Mutating a minibinder against a Mor transcription activator domain

The target is a Mor transcription activator domain-containing protein from Roseobacteraceae, and the binder is a helical miniprotein of 92 residues.

Target sequence: MSHLPDNPTPDRPPAPEARPAIRYPRHPAHLDPYIEVLGPELAVSFLVMFGGAPLYFPDDPMGRSSAEHLIGAVRLRELGQRMPSNRVAIPMPKNWLIRALHAEGLSMPQICRTLKTSHSNVKRTLREARQGRYDD

Starting design: MKKLTKEEVEEFFESALIVLKEMLKLFSDKSKDISKEELLEMIKEELKKNKGEKGVGGQLVVRLYRAIGINKKKLKKELEENKEEILKEVEE

In the starting design, binder helix 1 lies against target M49, S66 and H69. Helix 3 runs from target L42, S45 and L70 toward L101, E104, R113 and T114, while binder loop residues E53 and K54 form salt bridges with target R75 and E68. All structures and effects here come from modelling, so they are plausible predictions that no experiment has checked.

Each step is made on the current lead, the best design so far, and compared with it. Mutations always refer to binder residues.

Step 1. G55->A, V62->L and G69->Q together make the modelled interaction much weaker. In the starting design, V62 on helix 3 rests against target S45, while the two loop glycines only graze the target. The variant has no reliable placement. Each mutation adds bulk, so crowding is possible, but none can be singled out.

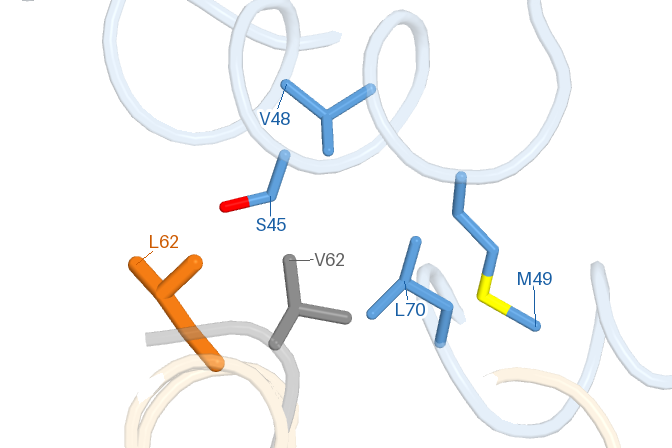
V62->L, overlaid on the earlier pose near target S45, V48, M49 and L70, with the old side chain gray, the new one orange and target residues blue. In every panel, a dashed line is a polar contact in that particular model; some don't hold up in repeat predictions, and the text doesn't count them.

Step 2. E11->Q is predicted to be neutral. Neither side chain makes a lasting target contact from this helix 1 position, which may be why removing the charge matters little. The starting design remains the lead.

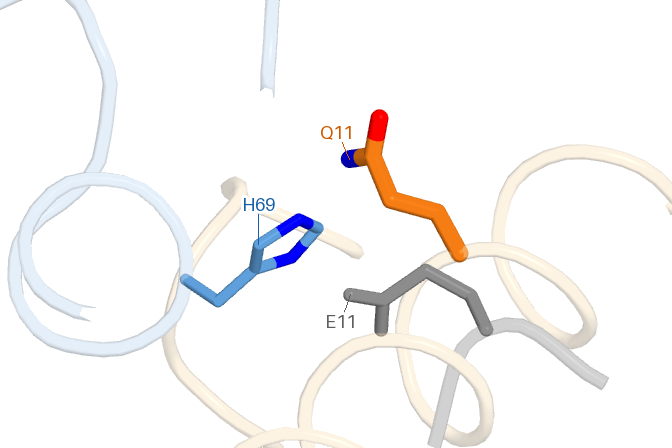
E11->Q, shown with target H69.

Step 3. Combining S15->Q, E22->L and Y65->T is expected to hurt. In the lead, S15 hydrogen-bonds to target H69, E22 lies against target M49 and S66, and Y65 reaches target T114 and the backbone of R113. With all three replaced, the pose becomes uncertain, and their separate effects cannot be told apart.

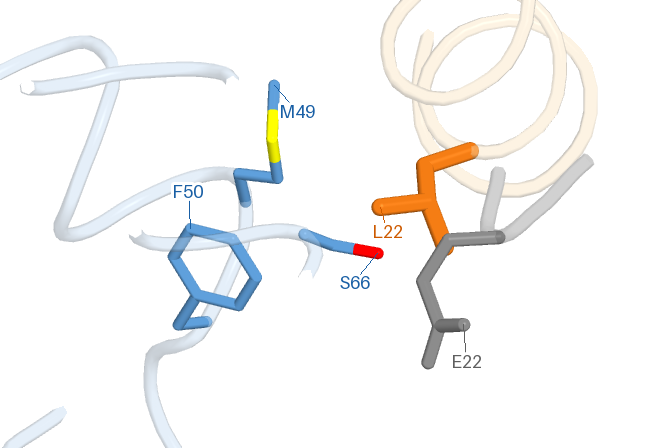
E22->L beside target M49, F50 and S66.

Step 4. With L26->Q, the modelled interaction gets stronger. This helix 1 residue keeps its backbone hydrogen bond to target K116, and binder R66 gains one to target R113. A polar side chain may suit this spot better than leucine, though no new glutamine contact explains the gain. Q26 is carried forward.

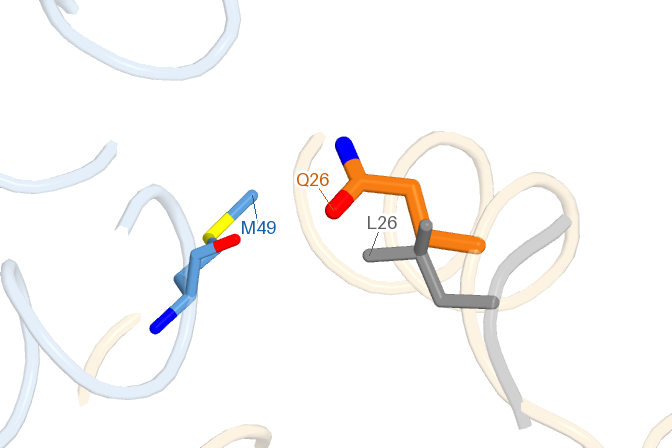
L26->Q next to target M49.

Step 5. V62->F is predicted to be very harmful. The ring extends valine's contact with target S45 to V48 and M49, but binder M23 loses target M49, and binder Y65 loses target V48 and its side-chain hydrogen bond to R113. Binder K30 also comes near the similarly charged target R113. The larger residue probably displaces its neighbours, so its extra packing comes at a cost.

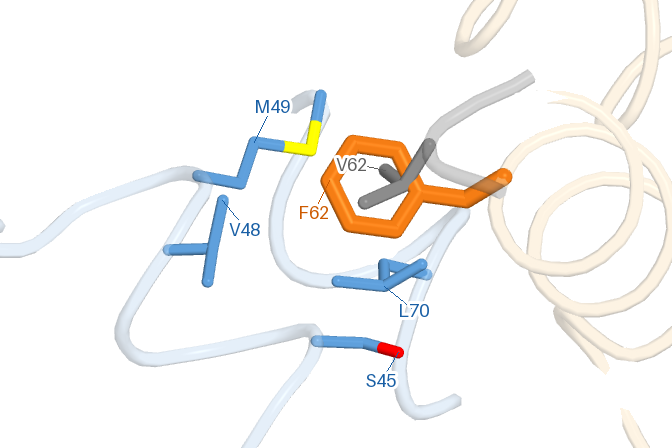
V62->F among target S45, V48, M49 and L70.

Step 6. G58->S weakens the modelled interaction sharply. The helix 3 glycine just brushes target L70, and the serine variant finds no dependable pose. The backbone may pass too close to the target here to leave room for a side chain.

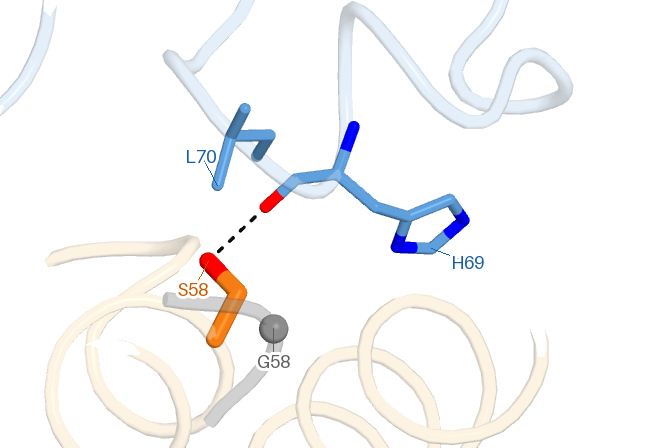
G58->S near target H69 and L70.

Step 7. The mutation Q59->N is predicted to be beneficial. Asparagine keeps the packing against target L42 and L70 but trades a hydrogen bond to the L70 backbone for one to target S45. Binder G58 gains a backbone-to-backbone hydrogen bond with target H69, suggesting that the shorter amide lets helix 3 sit more snugly. This apparently outweighs some lost packing by binder E14, I18 and R66, and the approach of binder E46 to the likewise acidic target E41. N59 joins the current lead.

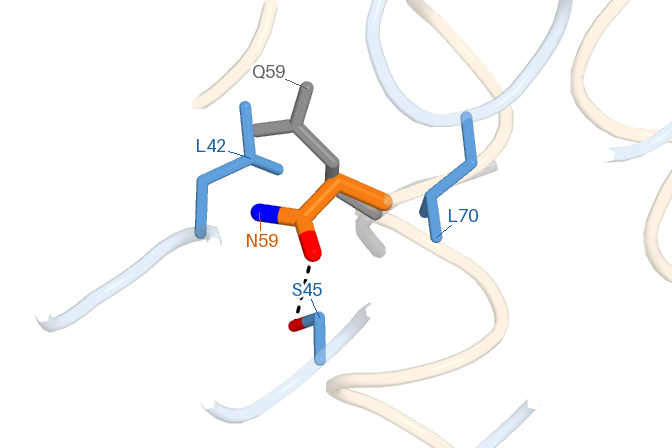
Q59->N with target L42, S45 and L70.

Step 8. V19->Y, K49->H and G58->T are jointly expected to hurt badly. In the lead, V19 nestles against target M49, H69 and L70, K49 on helix 2 pairs with target E41, and G58 bonds to the target H69 backbone. No convincing pose survives. Another side chain at position 58 echoes step 6, but the bulky tyrosine or the lost positive charge could also contribute.

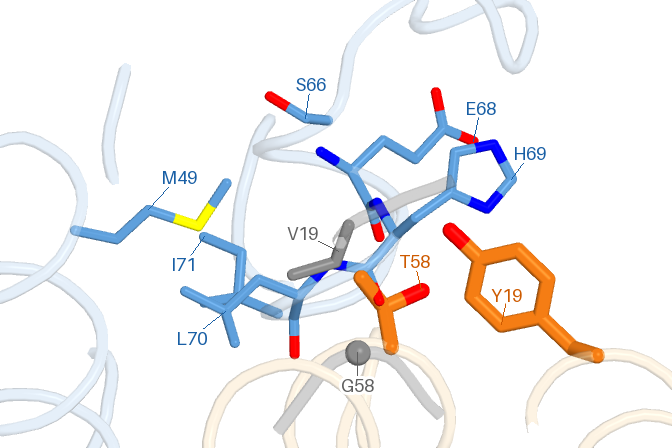
V19->Y and G58->T, overlaid on the earlier pose near target M49, S66, H69 and L70.

Step 9. Y65->F is predicted to be strongly deleterious. Tyrosine on helix 3 packs against target V48 and T114 and hydrogen-bonds to the backbone of R113 and T114. Phenylalanine holds no lasting contact, and binder R66 loses its backbone bond to target R113. Only a hydroxyl has been removed, so that group likely anchors the ring.

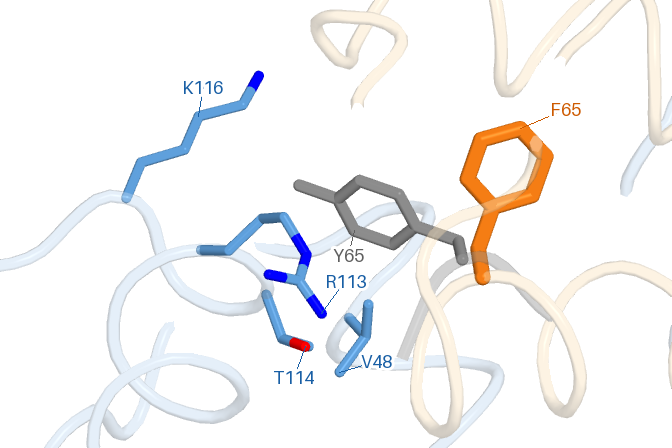
Y65->F near target V48, R113, T114 and K116.

Step 10. After E53->S, the modelled interaction is far weaker. The loop glutamate forms a salt bridge with target R75, which a short, neutral serine cannot reproduce. The variant cannot be placed reliably, suggesting that this charge pair helps position the binder.

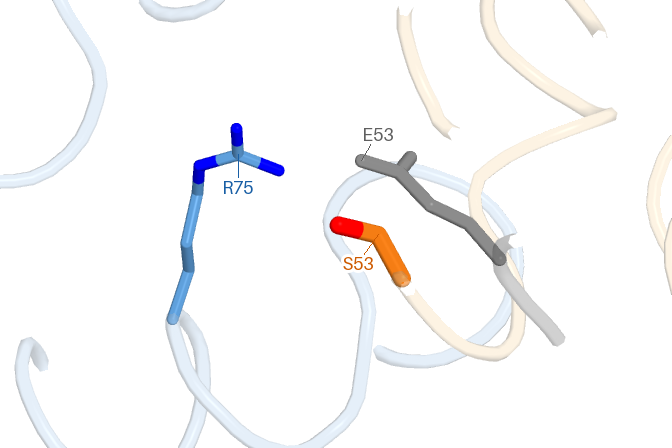
E53->S, shown with target R75.

Step 11. Q26->F is expected to hurt considerably. The backbone hydrogen bond to target K116 dwindles to a glancing contact, and neighbouring binder F27 loses its packing on that lysine. Alongside step 4, this suggests that position 26 favors polar over large hydrophobic side chains.

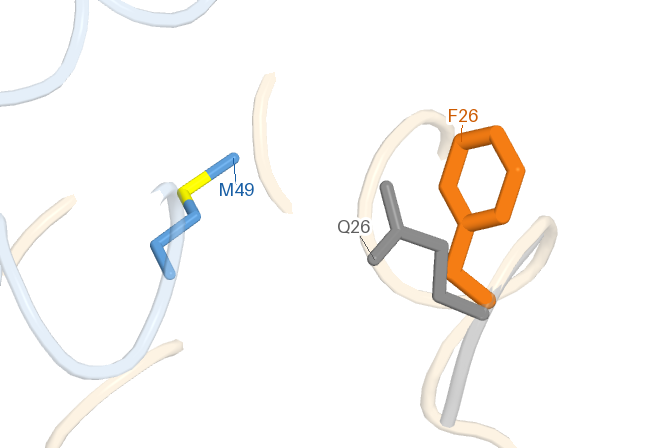
Q26->F next to target M49.

Step 12. Together, V19->I, E53->Q and R63->Q are predicted to be very harmful. The mutations enlarge a residue lying against target M49, H69 and L70, remove the charge that pairs with target R75, and relieve a possible repulsion between binder R63 and target R19. The resulting pose is unreliable. Losing the salt bridge would fit step 10, although this step does not isolate it.

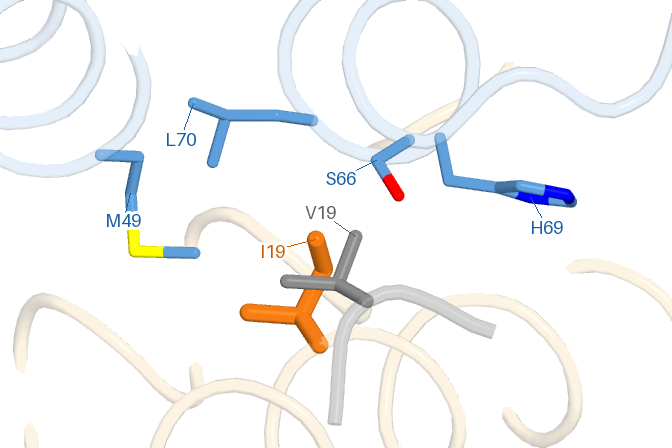
V19->I among target M49, S66, H69 and L70.

Step 13. Y65->P leaves the modelled interaction much weaker. Proline retains none of tyrosine's contacts with target V48, R113 and T114, and it tends to distort helices. Binder I18, Q26 and F27 find new contacts, but the K49 salt bridge to target E41 and the G58 bond to target H69 disappear, suggesting that the binder shifts without its tyrosine anchor.

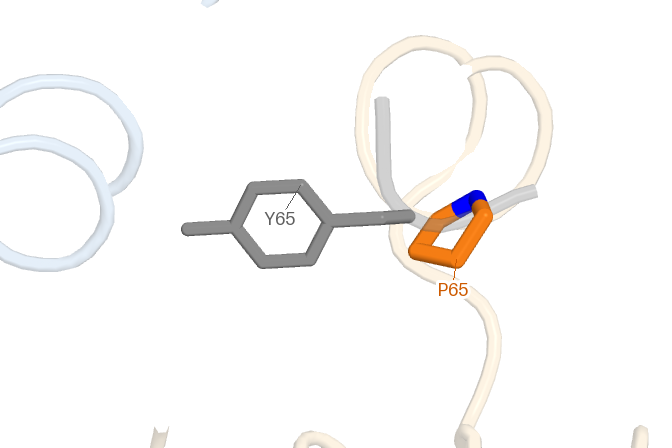
Y65->P, with the old binder overlaid on the new pose and no target residue near enough to draw.

Step 14. Q26->N, R66->I and E85->K are collectively predicted to be helpful. On helix 3, R66 had a salt bridge to target E104 and a hydrogen bond to S45. I66 instead packs against hydrophobic target V48, L101 and L106, and its backbone bonds to T114 as well as R113. Binder R63 now pairs with target E41, while Y65 gives up its side-chain bond to target R113. N26 and F27 lose target K116, and position 85 on helix 4 stays clear of the target. Better hydrophobic packing at 66 is a plausible explanation, but no mutation is tested alone. All three enter the current lead.

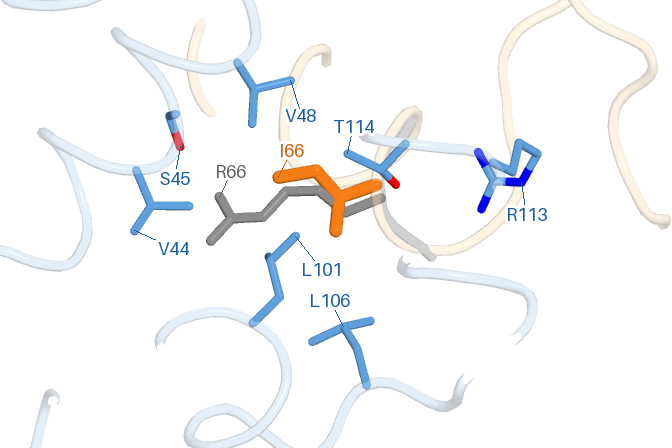
R66->I amid target V44, S45, V48, L101, L106, R113 and T114.

Step 15. With S15->Y, I18->V and R63->A, the modelled interaction weakens greatly. S15 and I18 had both contacted target H69, while R63 had salt bridges to target E41 and E104 and a hydrogen bond to S45. The variant has no trustworthy pose. Two separate patches change at once, and either could be responsible.

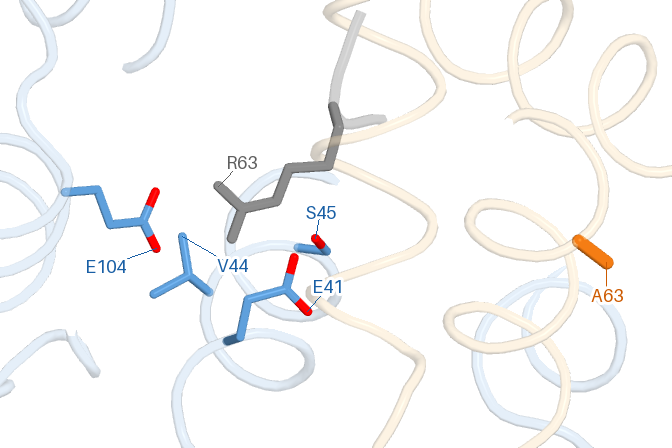
R63->A, overlaid on the earlier pose near target E41, V44, S45 and E104.

Step 16. I68->V is predicted to be harmless. Both side chains merely skim target R113 from helix 3. Binder R63 loses its packing and salt bridge with target E41 at no evident cost. The lead keeps I68.

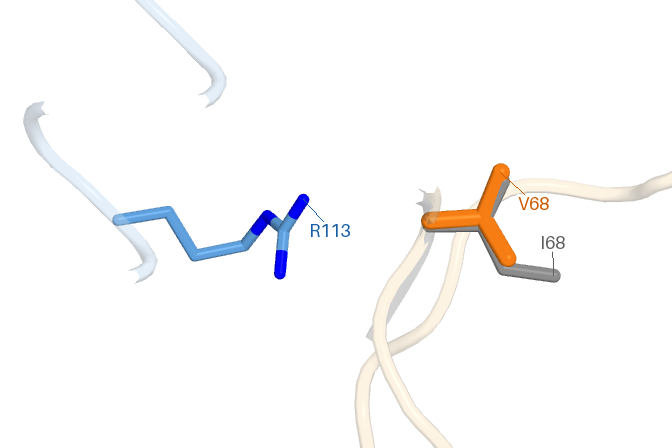
I68->V near target R113.

Step 17. The combination of E45->K, Y65->E and I66->R is predicted to be highly deleterious. E45 on helix 2 has no lasting target contact, but Y65 and I66 pack against target V48 and bond to the R113 and T114 region. With both made charged, the pose becomes uncertain. Earlier leads accommodate R66, so losing Y65 is the likelier cause, though unproven here.

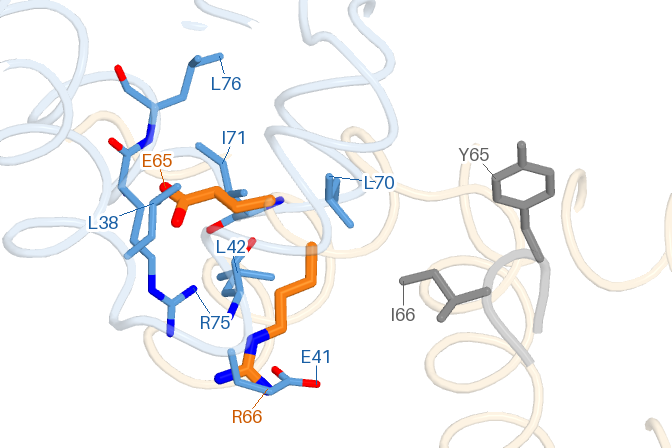
I66->R and Y65->E, overlaid on the earlier pose, with target residues including E41, L42, L70 and R75.

Step 18. I18->L leaves the modelled interaction about the same. Leucine keeps the contact with target H69 and adds S66, while binder R63 again loses its salt bridge to target E41. Either aliphatic side chain seems to fit, and the lead keeps I18.

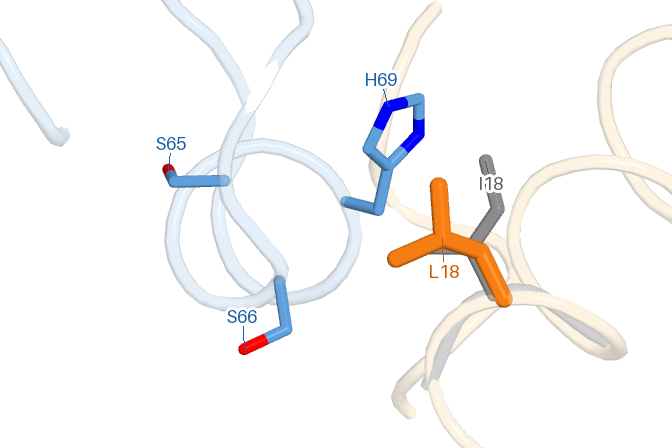
I18->L beside target S65, S66 and H69.

The best design overall comes from step 14 and differs from the start by L26->N, Q59->N, R66->I and E85->K. Its modelled interaction is far stronger, and its interface is predicted with confidence.

Final design: MKKLTKEEVEEFFESALIVLKEMLKNFSDKSKDISKEELLEMIKEELKKNKGEKGVGGNLVVRLYIAIGINKKKLKKELEENKEKILKEVEE

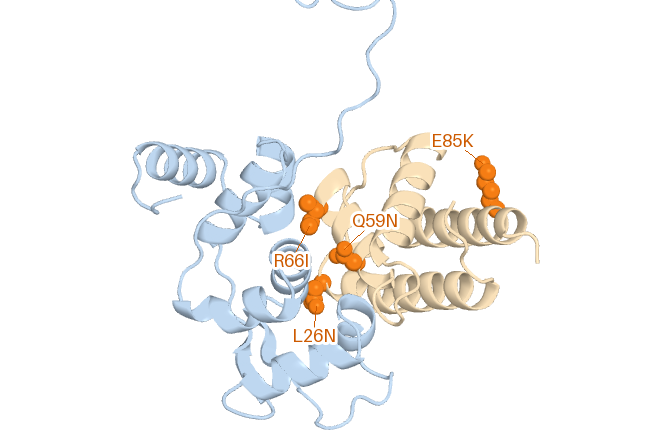
The final complex, with the target pale blue, the binder pale orange and side chains that differ from the start as orange spheres.

For this target, the predictions favor a closely seated helix 3: glycine at binder position 58 against target H69, asparagine at 59 reaching target S45, and a compact valine at 62. Tyrosine at 65 appears to need its hydroxyl to hold the target backbone near T114. Isoleucine at 66 suits target V48, L101 and L106, and arginine at 63 complements target E41 and E104, though neither is tested alone and the E41 salt bridge seems dispensable.

Elsewhere, they favor glutamate at binder position 53 facing target R75 and a polar amide at 26. Binder S15, V19 and an aliphatic residue at 18 cover target H69, while positions 11 and 68 tolerate conservative changes. The predictions argue against a side chain at 58, a large ring at 26 or 62, and the loss of Y65 or the charge at 53.